Designing a minibinder for the flagellar protein FliL

The target is the flagellar protein FliL from Planctomycetota.

Target sequence: MRCQLRVQALFFGISTTCFLLNGCFNAESLIEARRAEAIGARLVEVDLGKFHISLPQPAETTAVAEVQFHVFGQVAYRNLELVEESLEKNGPEIRHRLLLATRQLKPSEIVDPELQSLRSHIANVFNETLPEEPLQSVGFYNFRFSDL

Starting binder sequence: QEYYADSVEIELRGRTFVLAKAQPRPHRRLPPPSESGNPELRAAYEEMLAAFREARGEGVDEEAAQENFAEKASAFAELYRAAWEELEAEEAQ

Predicted structure:
């Protein structure tokens, strides 16, 4: 009888079709996962704040030395919200550590058009305090040294 | 690409010196000026640094020391800008 043959063919057809559809869904899921990874990995700027820090002076001088800067960091987009929350929570500790690191600046680190040492010190302070070392780089919107 | 600063400024007792202006950077950074392969740039940097230390000292002629620092900083900045432009031109090829 043809009924039993039709049922078997229908089962194979359904199984083959379902298998192909699942393969297509898996490919689309992989593409979406790759897009999500790319979006999360893109770098975004986060404002790290403005700082006004007095520098140590030799005991015999009455002059005041200070640095002022407005600094930003670059973080992966997936970390942005966590970084912003942690900056708010840890603000006083970060400012204290940054003060300590900045007060150790030498003349050669100040008269540096790249500010390489200062950028490194700032990056270290934030990455030691924030979860999972999120800053990939540090830059300045401005920097000023003043020997008043 | 990163910006360092719109300007790197040094103020000595009311007089302001602009050491560098920030610009978009190529993929590579210049080495620290003290480690430059260009001996003229290294020498200009060391002279600027010495002049900076002198201009901050007490018991010196402050006006003369600040003028000397301004001259050395200007000479360095010109060489540094030229090195930057050369790097930028190489990366544009």

Every structure and outcome here comes from computational prediction, judged at the binding interface, and none is measured.

1. Is predicted binding to the target worse or better with P to L at position 32 and Y to W at position 80? Neither; it is about unchanged. Both are binder loop or helix positions that keep their packing: L32 rests on target Q116 as the proline does, and W80, in the second helix, covers target P113 and E114. The tyrosine's hydrogen bond to E114 disappears, as does binder R29's salt bridge to it, so these polar links appear dispensable here. The starting design remains the running best.

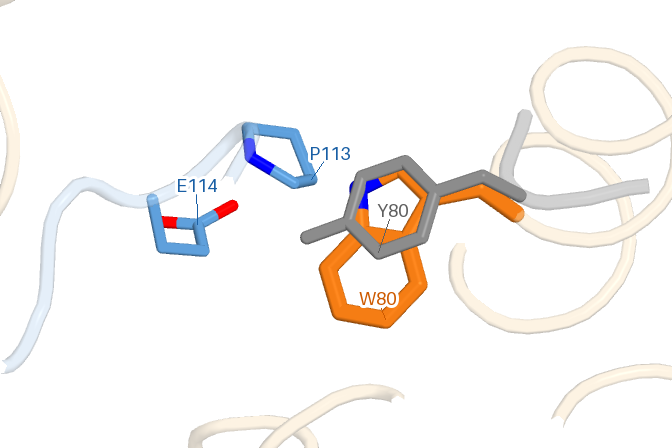
Y to W at binder position 80 beside target P113 and E114, with the old side chain gray, the new one orange and target residues blue. Here and below, any dashes link polar atoms that lie close in one sampled model; the text counts only contacts that most of the models share.

2. How would binding shift if the binder took on R to N at position 29, L to F at position 30 and P to G at position 32? It would probably not shift, according to the prediction. In this binder loop, N29 gives up arginine's salt bridge to target E114 but also removes a positive charge from beside target R119. F30 makes no lasting contact, and G32 only brushes target Q116. The lost attraction and the relieved repulsion may offset each other, or the loop may contribute little. The edits are dropped.

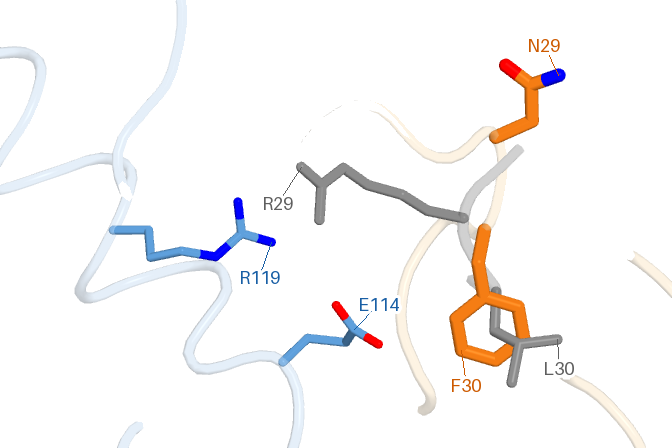
R to N at position 29 and L to F at position 30, with target E114 and R119.

3. Do S to T at position 7 and P to G at position 26 improve predicted binding? Yes. Binder T7, just before the first strand, grazes target F143, where serine grazes both N142 and F143. Loop position 26 has no stable target contact either way. Elsewhere, binder L49 gains packing on target V111, while binder D6 loses its backbone hydrogen bond to target Y141. Threonine favors extended backbones and glycine adds flexibility, but the contacts do not clearly explain the gain. This variant becomes the running best.

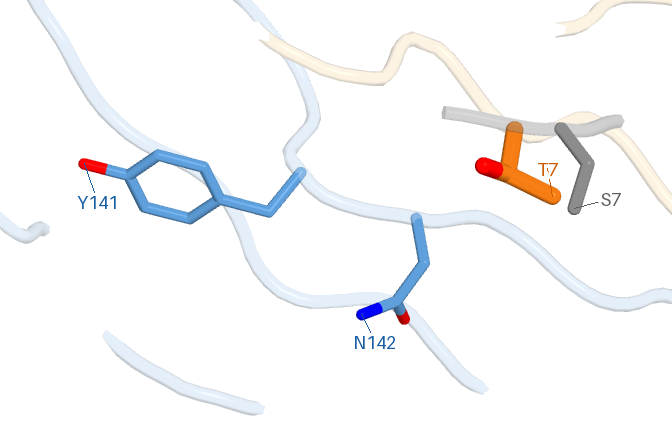
S to T at position 7, with target Y141 and N142.

4. Is the variant with A to S at position 5, A to L at position 20 and A to S at position 22 predicted to be a poorer binder than the running best? Yes, a poorer binder. In the binder's second strand, A20 sits against target P113, whereas L20 hardly reaches it. S22 adds a hydrogen bond to target E114, and S5 stays at the fringe, near target Y141. Looser packing on P113 may be the cost, though the three edits cannot be separated. None is kept.

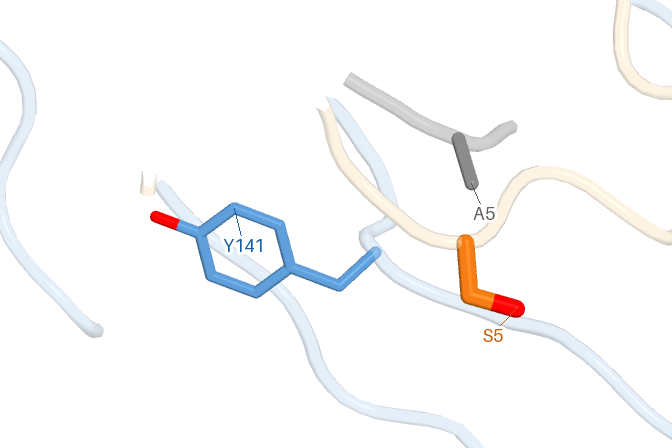
A to S at position 5, with target Y141.

5. Following A to W at position 5 and L to Y at position 49, how does the binder compare with the running best? It is predicted to bind worse. Despite its size, W5 only skims target F140 and Y141. Y49, in the binder's first helix, meets the same target residues as leucine, P107, S108 and V111, but nearby binder F52 loses its packing on P107. The larger ring may crowd this patch, although W5 could share the blame. The running best stands.

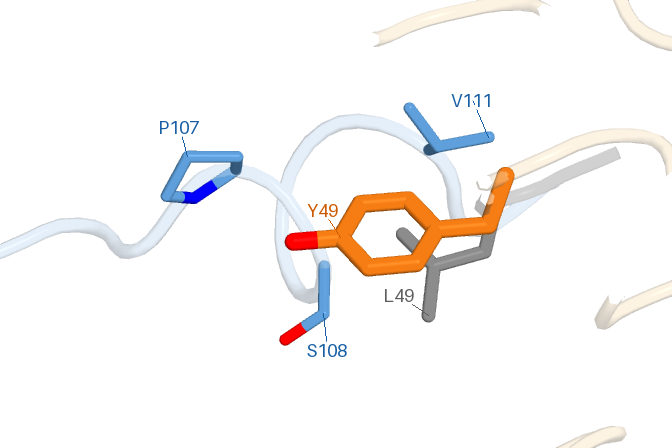
L to Y at position 49, with target P107, S108 and V111.

6. Is predicted binding worse or better with R to E at position 13 and F to N at position 52? Much worse, and the model no longer places the binder with confidence. In the running best, binder F52 reaches from the first helix to target P107, V111 and F145, a nonpolar surface ill suited to a small, polar asparagine. Binder R13 forms a backbone hydrogen bond with target D147, and glutamate there could bring two negative charges together. Either edit could be responsible, and both are discarded.

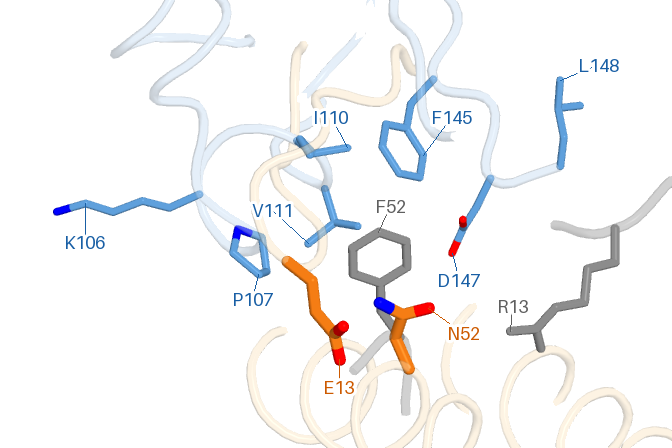
F to N at position 52 and R to E at position 13, laid onto the earlier design's pose, with target residues including P107, V111, F145 and D147.

7. How would binding shift if the binder took on A to S at position 5, Y to F at position 45 and E to Q at position 88? It is predicted to strengthen. In the binder's first helix, Y45 hydrogen-bonds to the backbone of target S108. F45, lacking the hydroxyl, instead packs against S108 and V111, while binder L49 lets go of V111. S5 remains marginal and Q88 has no lasting target contact. A better nonpolar fit at position 45 is a plausible but unisolated cause. All three edits join the running best.

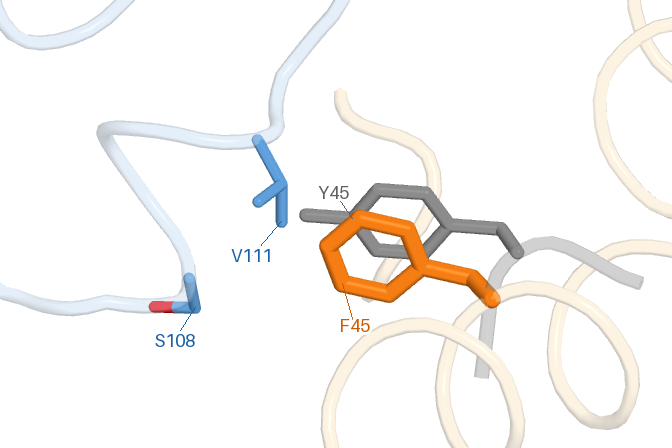
Y to F at position 45, with target S108 and V111.

8. Do S to M at position 5, A to V at position 20 and R to H at position 29 improve predicted binding? No, they are roughly neutral. Binder M5 stays peripheral, and V20 preserves the packing on target P113. H29 trades the salt bridge to target E114 for a hydrogen bond and lies against target R119 without arginine's full positive charge. The exchange seems about even, and the edits are not carried forward.

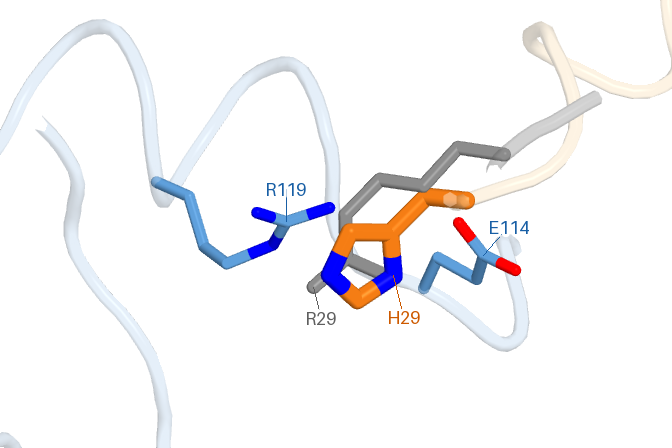
R to H at position 29, with target E114 and R119.

9. Is the variant with S to A at position 5 and A to F at position 20 predicted to be a poorer binder than the running best? No, an equivalent binder. Binder A5, like serine, only brushes target F140 and Y141. F20 rests on target P113 as alanine does, so there appears to be room for a large side chain but little reward for one. The running best is unchanged.

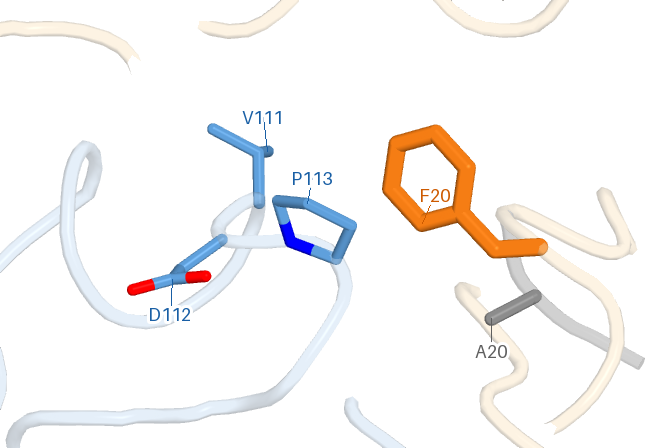
A to F at position 20, with target V111, D112 and P113.

10. Following R to T at position 13 and A to F at position 20, how does the binder compare with the running best? It is predicted to bind far worse, with no reliable placement on the target. Since F20 is tolerated in variant 9, suspicion falls on binder position 13, also edited in variant 6. R13 bonds to target D147 through its backbone, which threonine could also do, so the contacts alone do not explain the loss. Arginine may support the loop's shape or complement the nearby negative charge. Neither edit is kept.

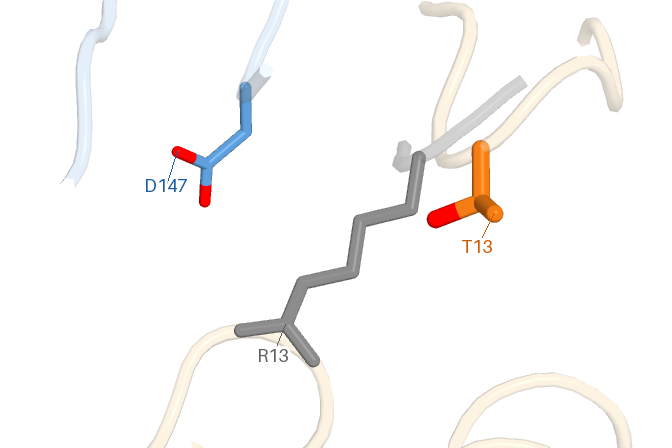
R to T at position 13, laid onto the earlier design's pose, with target D147.

11. Is predicted binding worse or better with Y to I at position 3, T to R at position 16 and R to E at position 56? Worse. Binder R56, in the first helix, packs on target F145 and forms a salt bridge with target D147; E56 loses both and puts a negative charge beside that aspartate. R16, in the second strand, likewise brings a positive charge near target R144, and binder E11 loses its salt bridge to R144. I3 makes no stable contact. Repulsion at one or both sites is the likely cause, and the variant is set aside.

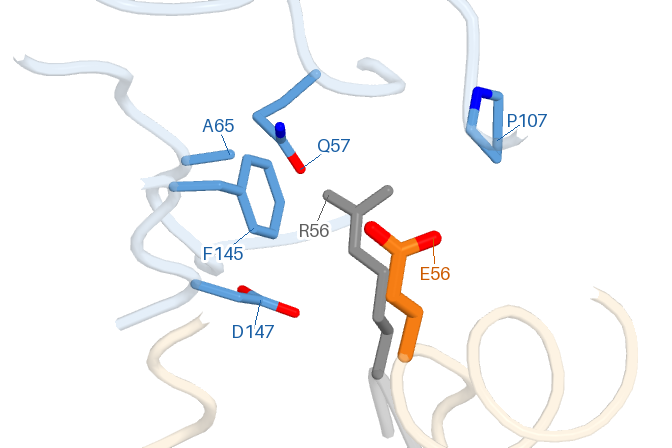
R to E at position 56, with target residues including F145 and D147.

12. How would binding shift if the binder took on P to K at position 32 and Y to W at position 80? It is expected to stay about the same. Binder K32 lies against target Q116, as proline and leucine do, suggesting that this loop position is undemanding. W80 again keeps the packing on target P113 and E114 without the hydrogen bond. The running best keeps P32 and Y80.

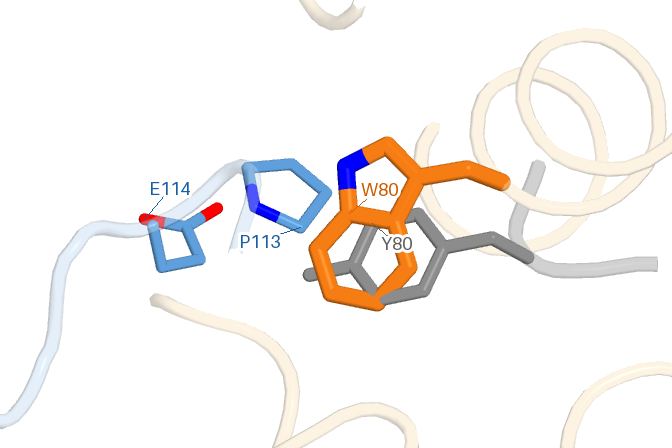
Y to W at position 80, with target P113 and E114.

13. Do S to L at position 5, F to Y at position 45 and A to R at position 77 improve predicted binding? No, they make it worse. Binder Y45 regains its hydrogen bond to the backbone of target S108 but gives up the packing on S108 and V111. L5 only grazes target F140, Y141 and N142, and R77 has no lasting target contact. Together with variant 7, this suggests that phenylalanine suits position 45 better, though other edits accompany it both times. These edits are dropped.

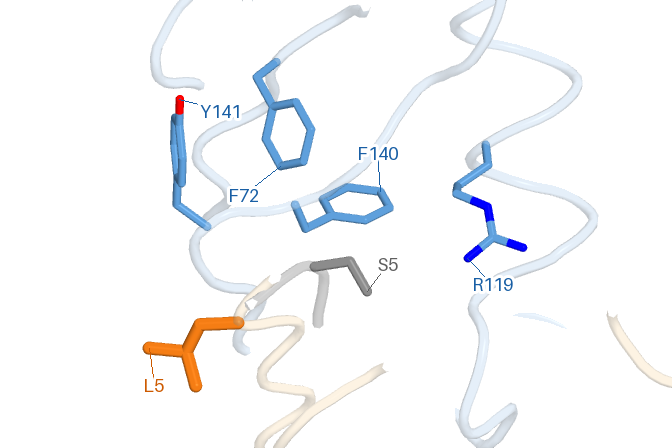
S to L at position 5, with target F72, R119, F140 and Y141.

14. Is the variant with Q to L at position 66 and A to V at position 77 predicted to be a poorer binder than the running best? No, it is a better binder. Both positions lie in the binder's second helix, and neither has a stable target contact before or after. Binder L30 switches its backbone hydrogen bond from target Q116 to E114. The more hydrophobic side chains might steady the binder's fold, but the contacts leave the gain unexplained. This variant is the new running best.

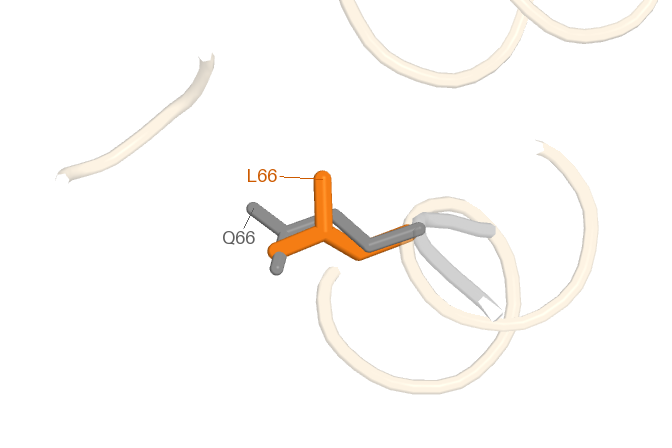
Q to L at position 66, with no target residue close enough to be drawn.

15. Following Y to D at position 4 and L to R at position 30, how does the binder compare with the running best? It is predicted to bind comparably. Binder R30 gains a salt bridge to target E114 as neighboring R29 loses its own, so one arginine effectively replaces the other. D4 gives up tyrosine's packing on target Y141, while binder S5 gains a backbone hydrogen bond to target N142. Gains and losses seem to balance, and the edits are not adopted.

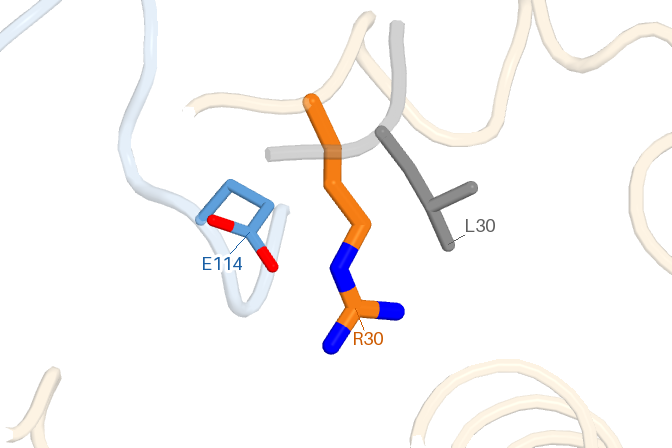
L to R at position 30, with target E114.

16. Is predicted binding worse or better with F to V at position 52 and Y to R at position 80? Far worse. Where binder F52 spans target P107, V111 and F145, the shorter V52 scarcely reaches V111. R80 still packs on target P113 and forms a salt bridge with E114, although binder R29 and L30 lose contacts with that glutamate. As in variant 6, removing F52 accompanies a large loss, which points to the emptied nonpolar patch without clearing R80. The running best stays.

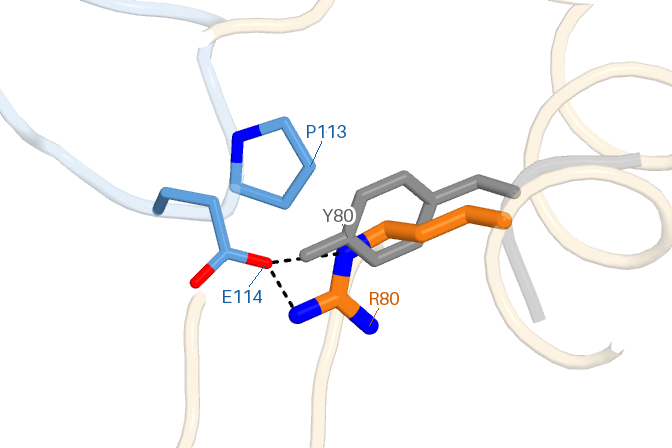
Y to R at position 80, with target P113 and E114.

17. How would binding shift if the binder took on E to A at position 9 and E to D at position 11? It would probably not shift, by this prediction. Both lie in the binder's first strand, which pairs with the target's strand from F143 to D147. A9 loses the salt bridge to target R144 but retains backbone hydrogen bonds to F143 and F145. D11 keeps its own backbone bonds, its salt bridge to R144 and its hydrogen bond to S146. With the pairing intact, one acidic partner for R144 appears sufficient. The edits are not kept.

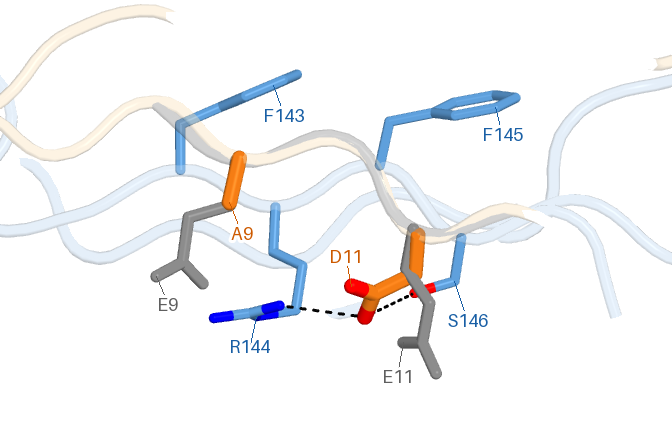
E to D at position 11 and E to A at position 9, with target F143, R144, F145 and S146.

18. Do D to N at position 6 and E to D at position 9 improve predicted binding? No, they are roughly neutral. Binder D9, though shorter, preserves both the strand pairing and the salt bridge to target R144. N6 adds a backbone hydrogen bond to target Y141, while binder L30 and Y80 lose contacts with target E114. The extra bond brings no net benefit, and the running best remains.

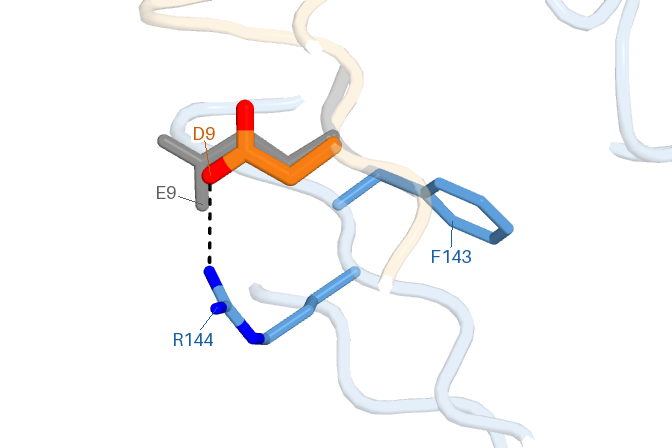
E to D at position 9, with target F143 and R144.

The best design overall is variant 14, which carries the edits from variants 3, 7 and 14: S5, T7, G26, F45, L66, V77 and Q88. It is predicted to bind far better than the starting design, with a confidently modelled interface.

Final binder sequence: QEYYSDTVEIELRGRTFVLAKAQPRGHRRLPPPSESGNPELRAAFEEMLAAFREARGEGVDEEAALENFAEKASAFVELYRAAWEELQAEEAQ

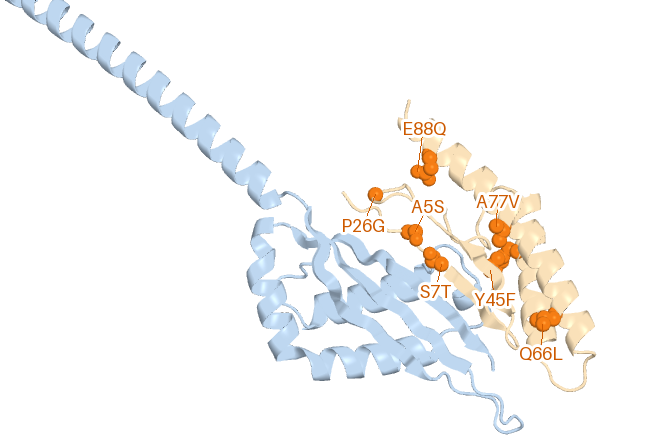
The whole final complex, with the target pale blue, the binder pale orange and side chains that differ from the start shown as orange spheres.

Against this target, the predictions favor a binder whose residues 7 to 13 pair through the backbone with target F143 to D147. An acidic side chain at binder position 11 meets target R144, while position 9 tolerates aspartate or alanine. Arginine is favored at positions 13 and 56, near target D147. Variants that replace R13, or that set like charges beside R144 and D147, are predicted to bind worse.

The predictions also favor nonpolar cover for target P107, V111 and F145, supplied by binder F45, M48, L49 and F52. Keep the large ring at position 52, prefer phenylalanine to tyrosine at 45, and be wary of extra bulk at 49. Target P113 is covered by binder A20, F76 and an aromatic residue at 80, either tyrosine or tryptophan. Binder loop positions 29, 30 and 32 accept varied side chains, and rearranging their polar contacts brings little. The favored design also has T7, G26, L66 and V77, whose roles the contacts do not explain. Because every variant combines edits, these preferences are inferences from the predicted outcomes.